Editing a nanobody against an OmpA family protein

The target is an OmpA family protein from Flavobacteriaceae: MKLKKKLLIIILLVFIKLSYSQQSESLSELNKRIKFLNSESLDLDKNSNKILDLVSQIIKKNESSYLIESHSCMRGQNETNRIKTQKRAQIIKKELINRGIENSRLVALGYGETKRKYICTTRVCDLQNERIEIIKTD

The starting nanobody, numbered sequentially along its chain: QVQLVESGGGLVQPGGSLRLSCAASGFTFSSYTMNWYRQVPGQGLEWVTSISTGGSTYYADSVKGRFTVSRDNPKSTVSLQMNSLKPEDTGVYYCMALWRGDTATIHWGQGTQVTVSS

Predicted complex (target, then binder):
Amino acid sequence: MKLKKKLLIIILLVFIKLSYSQQSESLSELNKRIKFLNSESLDLDKNSNKILDLVSQIIKKNESSYLIESHSCMRGQNETNRIKTQKRAQIIKKELINRGIENSRLVALGYGETKRKYICTTRVCDLQNERIEIIKTD
Amino acid sequence: QVQLVESGGGLVQPGGSLRLSCAASGFTFSSYTMNWYRQVPGQGLEWVTSISTGGSTYYADSVKGRFTVSRDNPKSTVSLQMNSLKPEDTGVYYCMALWRGDTATIHWGQGTQVTVSS
């Protein structure tokens, strides 16, 4: 009886440690892999479905809220980029809801080109500003 | 203590107008993007409009042309003028303040009910 209880506690502690170590893929690393088919598309590329599965599992490990941001490159009109990025952020939100995340835990905002990560002189560099960021809120 | 307090909700007939207000305290209002969200029965939280720190405004397709967002930084208020209201606009309207640096801070108001019904 005492030995079975001690073994059960050890097994639980090992499971807790294994669960803790499974956080190797950070949300910030996964965010970089979420892509739409091209600069004008509202369709996710095929790999992004797998990435969103992983993102949803991270989100499910807590009860925190998350901000979903979508950003564009500098090409195009400011208003058009704001509309496009807002629609893209809402698509990501819908995909996470479909994976079991409560609507109330997700905020989706498009920034257009107003929050550049890279200051660029080339088209190739500027395209790196097109991104999704999913951020745990405080 | 951070507070966002919405007001101006109520019952209105289709085609009518309402003006919502959100009074903010406990944070540097001018440094925050201000947002309006609404909770529609059965659909959850829906983004309605945003106004940036610089005053640029953005609207969901469903409200564009009917709603106007504005902010008054000296008074720490954000307002939403809602015209040509439809039954689909019925919901609880929430004011939300967003600060974004390396991390994100979001403050929510308690909401104000808007009901569009004959």

All structures and binding changes here are computed predictions, unconfirmed by measurement.

Q: How should the Arg100Lys, Ile106Thr mutant rank against the starting design, the first template?

A: Far below it in predicted binding. In the template's CDR3, Arg100 forms salt bridges with target Glu69 and Glu133, while Ile106 rests against target Val107 and Thr137. The mutant cannot be placed reliably. Lysine keeps the charge but has less reach, and threonine offers less hydrophobic surface, so either edit could be responsible.

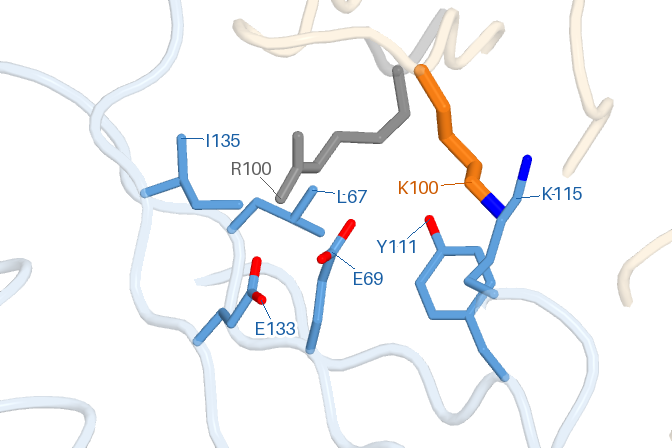
Arg100Lys overlaid on the template's pose, with the old side chain gray, the new one orange and target residues, including Glu69 and Glu133, blue. Only one of the repeated predictions is pictured each time, with dashes for its possible hydrogen bonds; a bond that most other predictions lack is treated as absent in the text.

Q: What happens to binding when the binder carries Arg100Ala alone?

A: It is predicted to deteriorate sharply, and no convincing complex emerges. A methyl group can neither bridge the two target glutamates nor cover target Ile135 as arginine does, which suggests that Arg100 is an anchor.

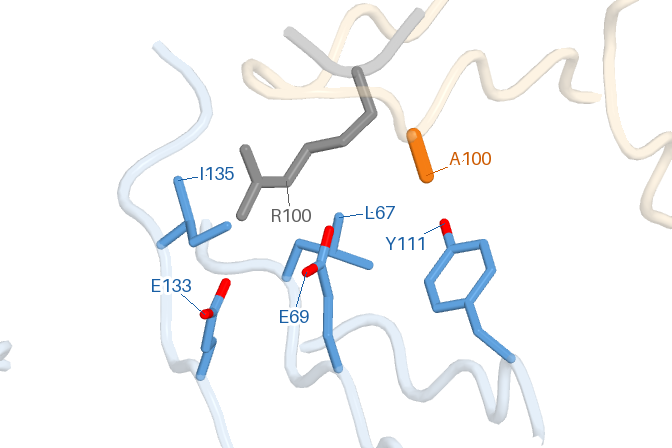
Arg100Ala with target Glu69, Glu133 and Ile135.

Q: True or false: the Tyr59Arg, Thr103His mutant would outperform the template in predicted binding.

A: True, and it becomes the template. Neither old residue has a stable target contact. Arg59 in CDR2 now forms a salt bridge with target Glu79, and His103 in CDR3 grazes target Asp138. Binder Asp61 also trades its salt bridge to target Lys87 for contact with Ile83. The new charge pair plausibly helps, but this mutant cannot separate the edits.

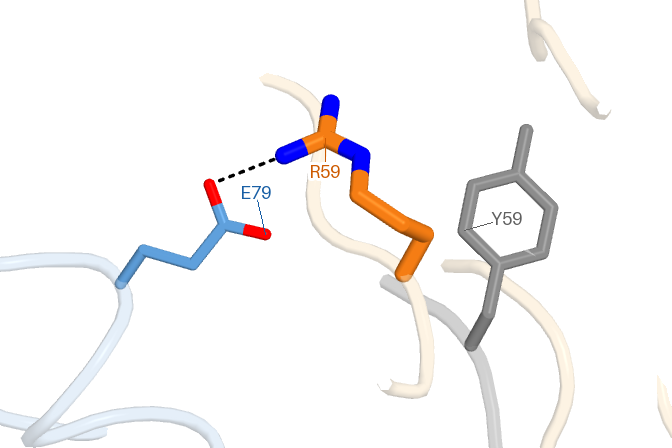
Tyr59Arg with target Glu79.

Q: Does His103Thr together with Ile106Leu reduce binding?

A: Yes, predicted binding falls. Thr103 gives up the light contact with target Asp138, whereas Leu106 meets target Val107 and Thr137 as isoleucine does. This hints at position 103, although leucine's different branching could also matter.

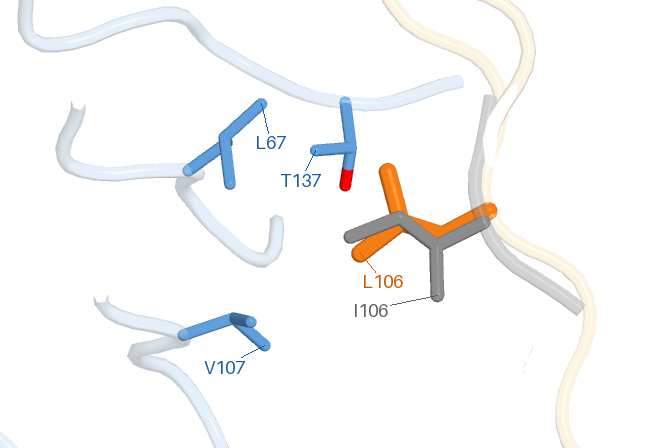
Ile106Leu with target Leu67, Val107 and Thr137.

Q: Does the Leu98Trp, His103Lys mutant weaken or strengthen the association?

A: It greatly weakens the modelled association. In the template's CDR3, Leu98 lies against target Leu67 and His103 brushes target Asp138, but the mutant has no dependable placement. Tryptophan may be too bulky for the leucine's space, though the lysine could share the blame.

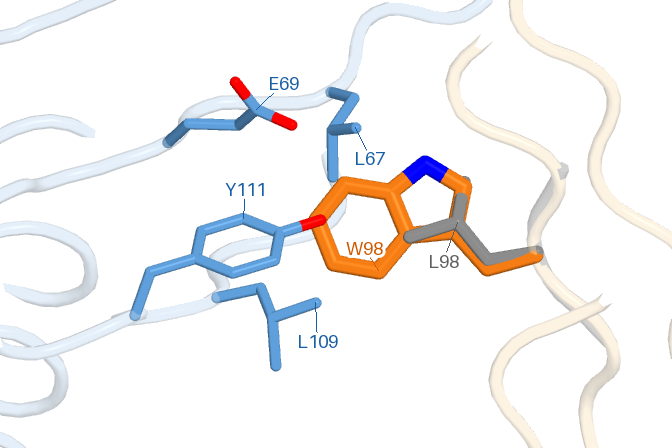
Leu98Trp overlaid on the template's pose, with target Leu67, Glu69, Leu109 and Tyr111.

Q: How should the Tyr58Phe mutant rank against the template?

A: About level in predicted binding, so Tyr58 stays. Either ring at this CDR2 position leans on target Arg82, suggesting that the hydroxyl adds little in this template.

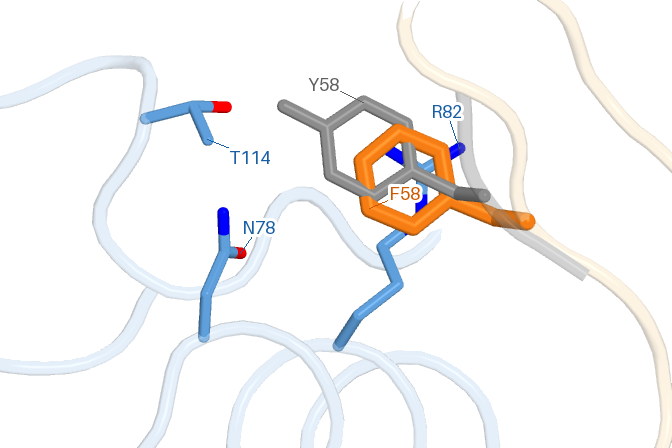
Tyr58Phe with target Asn78, Arg82 and Thr114.

Q: What happens to binding when the binder carries Arg100Ile?

A: It is expected to deteriorate severely, and the bound arrangement becomes uncertain. Isoleucine could in principle suit target Ile135, but it has no charge to offer target Glu69 and Glu133. Hydrophobic bulk appears to be no substitute for those salt bridges.

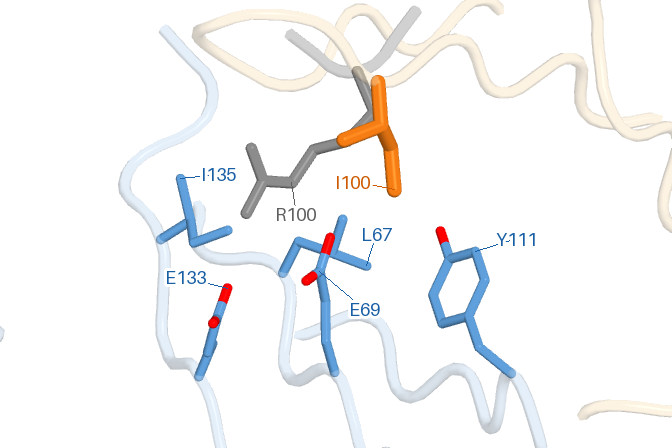
Arg100Ile with target Glu69, Glu133 and Ile135.

Q: True or false: the Arg59Met, Ala104Leu mutant would outperform the template in predicted binding.

A: False, it is predicted to underperform by a wide margin. Methionine cannot keep the salt bridge to target Glu79. Ala104 in CDR3 shares a backbone hydrogen bond with target Asp138, and a larger side chain might disturb that close approach. With no trustworthy structure for the mutant, the cause remains open.

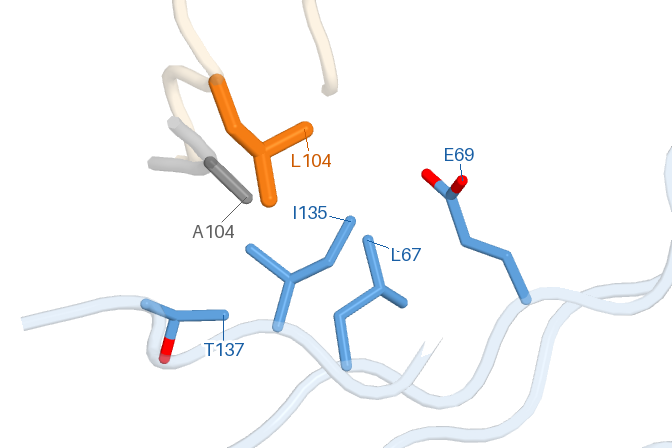
Ala104Leu with target Leu67, Glu69, Ile135 and Thr137.

Q: Does Ile106Leu on its own reduce binding?

A: No, predicted binding holds, and the template keeps Ile106. Both isomers cover target Val107 and Thr137, so this patch seems to accept either shape. The earlier loss with His103Thr and Ile106Leu therefore probably comes from removing the histidine.

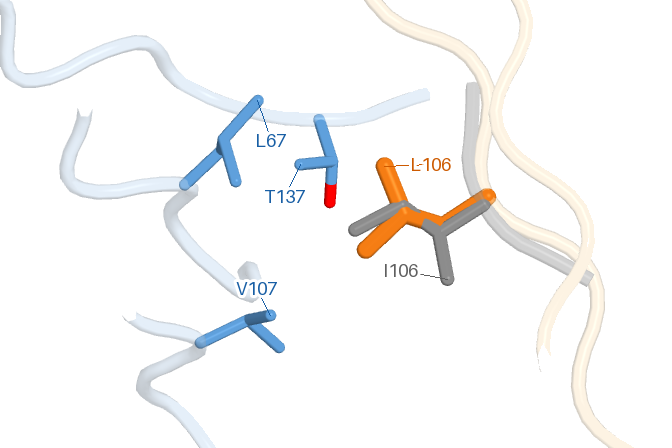
Ile106Leu with target Leu67, Val107 and Thr137.

Q: Does the Asn35Phe mutant weaken or strengthen the association?

A: It weakens the predicted association. Asn35 in CDR1 only just reaches target Leu109, and phenylalanine makes fuller contact. However, binder Tyr37 loses its hydrogen bond to the backbone of target Ala108, binder Arg59 its salt bridge to target Glu79, and binder Asp61 its contact with target Ile83. The ring may act as a wedge, gaining locally while displacing the rest of the interface.

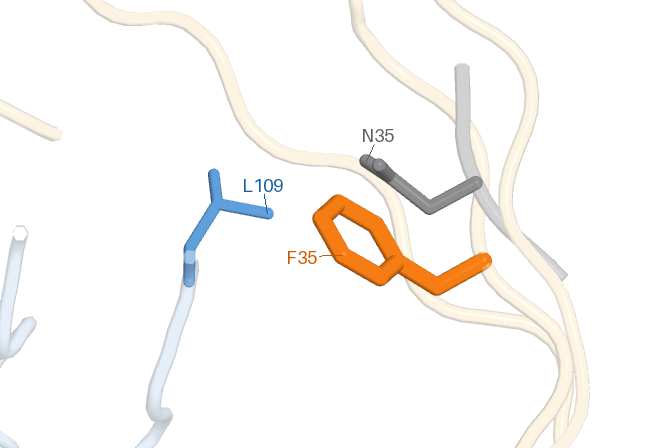
Asn35Phe with target Leu109.

Q: How should the Arg100Tyr mutant rank against the template?

A: Far below it in computed binding, with no reliable fit to the target. Tyrosine is large and can donate a hydrogen bond, but it is neutral. Target Glu69 and Glu133 seem to need arginine's guanidinium group, which combines positive charge with several donors.

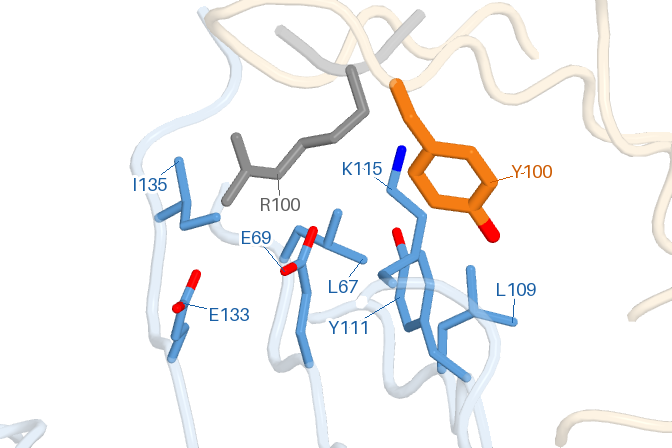
Arg100Tyr with target Glu69, Tyr111, Glu133 and Ile135.

Q: What happens to binding when the binder carries Thr105Ile?

A: Binding is predicted to improve, and this mutant becomes the template. Thr105 in CDR3 hydrogen-bonds to target Asp138, whereas isoleucine merely skims it, so the contacts do not explain the gain. An effect on the loop's shape is one possibility.

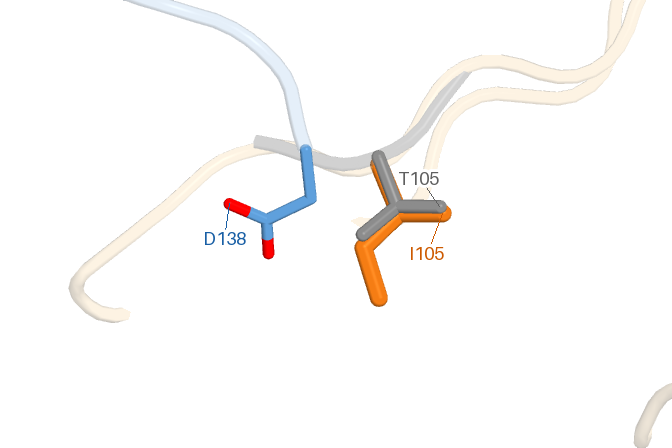
Thr105Ile with target Asp138.

Q: True or false: the Arg59Tyr mutant would outperform the new template in predicted binding.

A: False, it is predicted to underperform. In this template Arg59 touches target Glu79 only lightly. Tyrosine makes no lasting contact, and binder Trp47 also parts from target Arg82. This isolated reversal supports arginine, perhaps because opposite charges attract even without a close salt bridge.

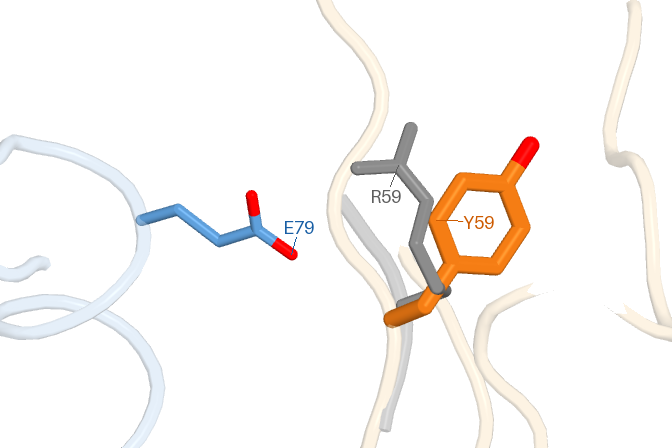
Arg59Tyr with target Glu79.

Q: Does Thr33Pro reduce binding?

A: Yes, it reduces modelled binding. Neither residue at this CDR1 position holds a target contact, yet binder Trp47, Asp61 and Lys64 lose their packing against target Arg82, Ile83 and Glu79, respectively. New hydrogen bonds from the backbone of binder Leu45 to target Lys93 and Asn103 apparently do not compensate. Proline restricts the backbone and may shift how the nanobody sits.

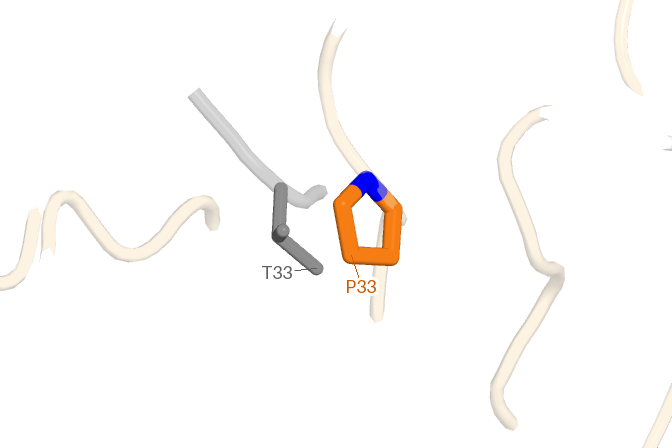
Thr33Pro, with no target residue near enough to draw.

Q: Does the Asn35Leu mutant weaken or strengthen the association?

A: It is predicted to weaken it greatly. Asparagine sits at the edge of target Leu109, and leucine might seem a natural partner, but no credible complex results. Leucine is smaller than phenylalanine, so bulk alone is an unlikely explanation. Asparagine's polar amide may help organize the binder's own surface.

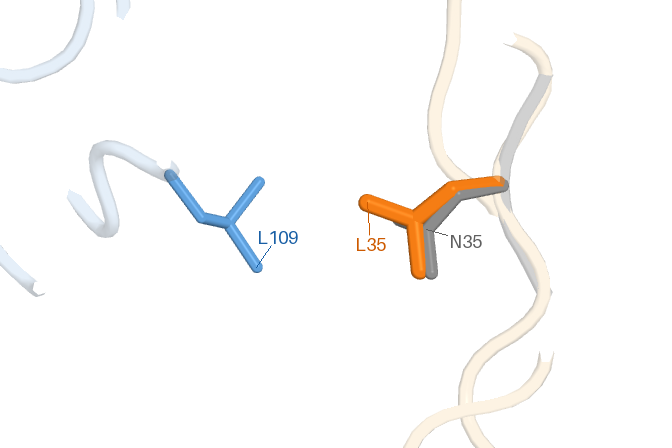
Asn35Leu overlaid on the template's pose, with target Leu109.

Q: How should the Tyr58Phe, Arg59Tyr mutant rank against the template?

A: Below it in predicted binding. Phe58 still meets target Arg82, but Tyr59 loses touch with target Glu79. Binder Tyr37, Asp61 and Ile106 also lose packing against target Val107, Ile83 and Leu67, respectively. Given the two single mutants, removing Arg59 is the likelier cause.

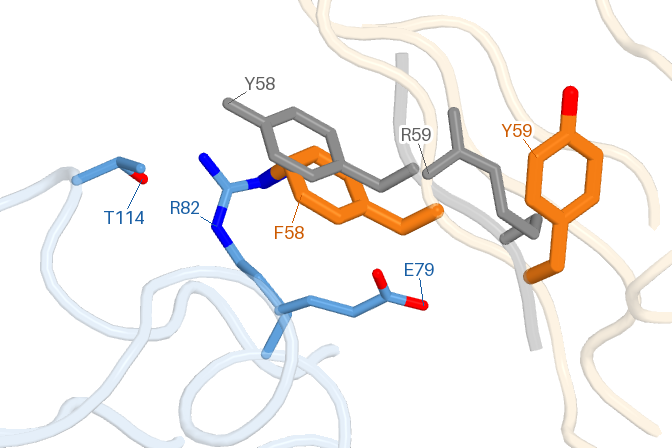
Tyr58Phe and Arg59Tyr with target Glu79, Arg82 and Thr114.

The best design overall carries Tyr59Arg, Thr103His and Thr105Ile: QVQLVESGGGLVQPGGSLRLSCAASGFTFSSYTMNWYRQVPGQGLEWVTSISTGGSTYRADSVKGRFTVSRDNPKSTVSLQMNSLKPEDTGVYYCMALWRGDHAIIHWGQGTQVTVSS

It is predicted to bind far better than the start, with moderate confidence in its modelled interface.

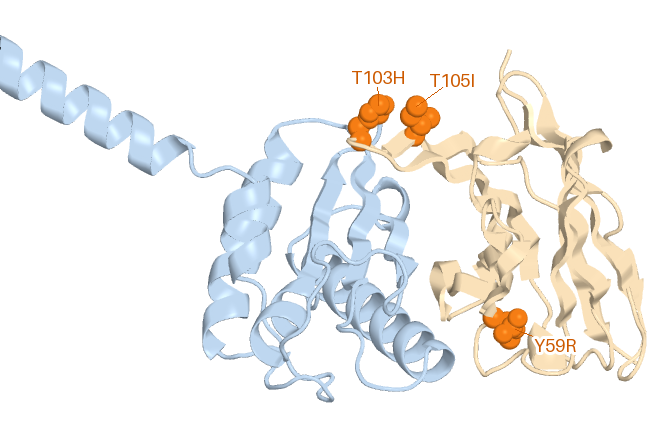
The final complex, with the target pale blue, the binder pale orange and the side chains of Arg59, His103 and Ile105 as orange spheres.

The predictions most clearly favor arginine at binder position 100, facing target Glu69 and Glu133. They also favor arginine at 59 near target Glu79, and isoleucine at 105 and probably histidine at 103, both near target Asp138. Binder position 58 accepts tyrosine or phenylalanine against target Arg82, and 106 accepts isoleucine or leucine beside target Thr137.

The favored design also covers target Leu67 with binder Leu98, target Val107 with framework Tyr37 and Trp108, and target Arg82 and Gln86 with framework Trp47, while framework Lys64 pairs with target Glu79. Those framework positions remain untested. The predictions argue against neutral replacements for binder Arg100, leucine or phenylalanine at 35, and proline at 33. Extra bulk at 98 or 104 is also suspect, though that evidence comes only from paired edits.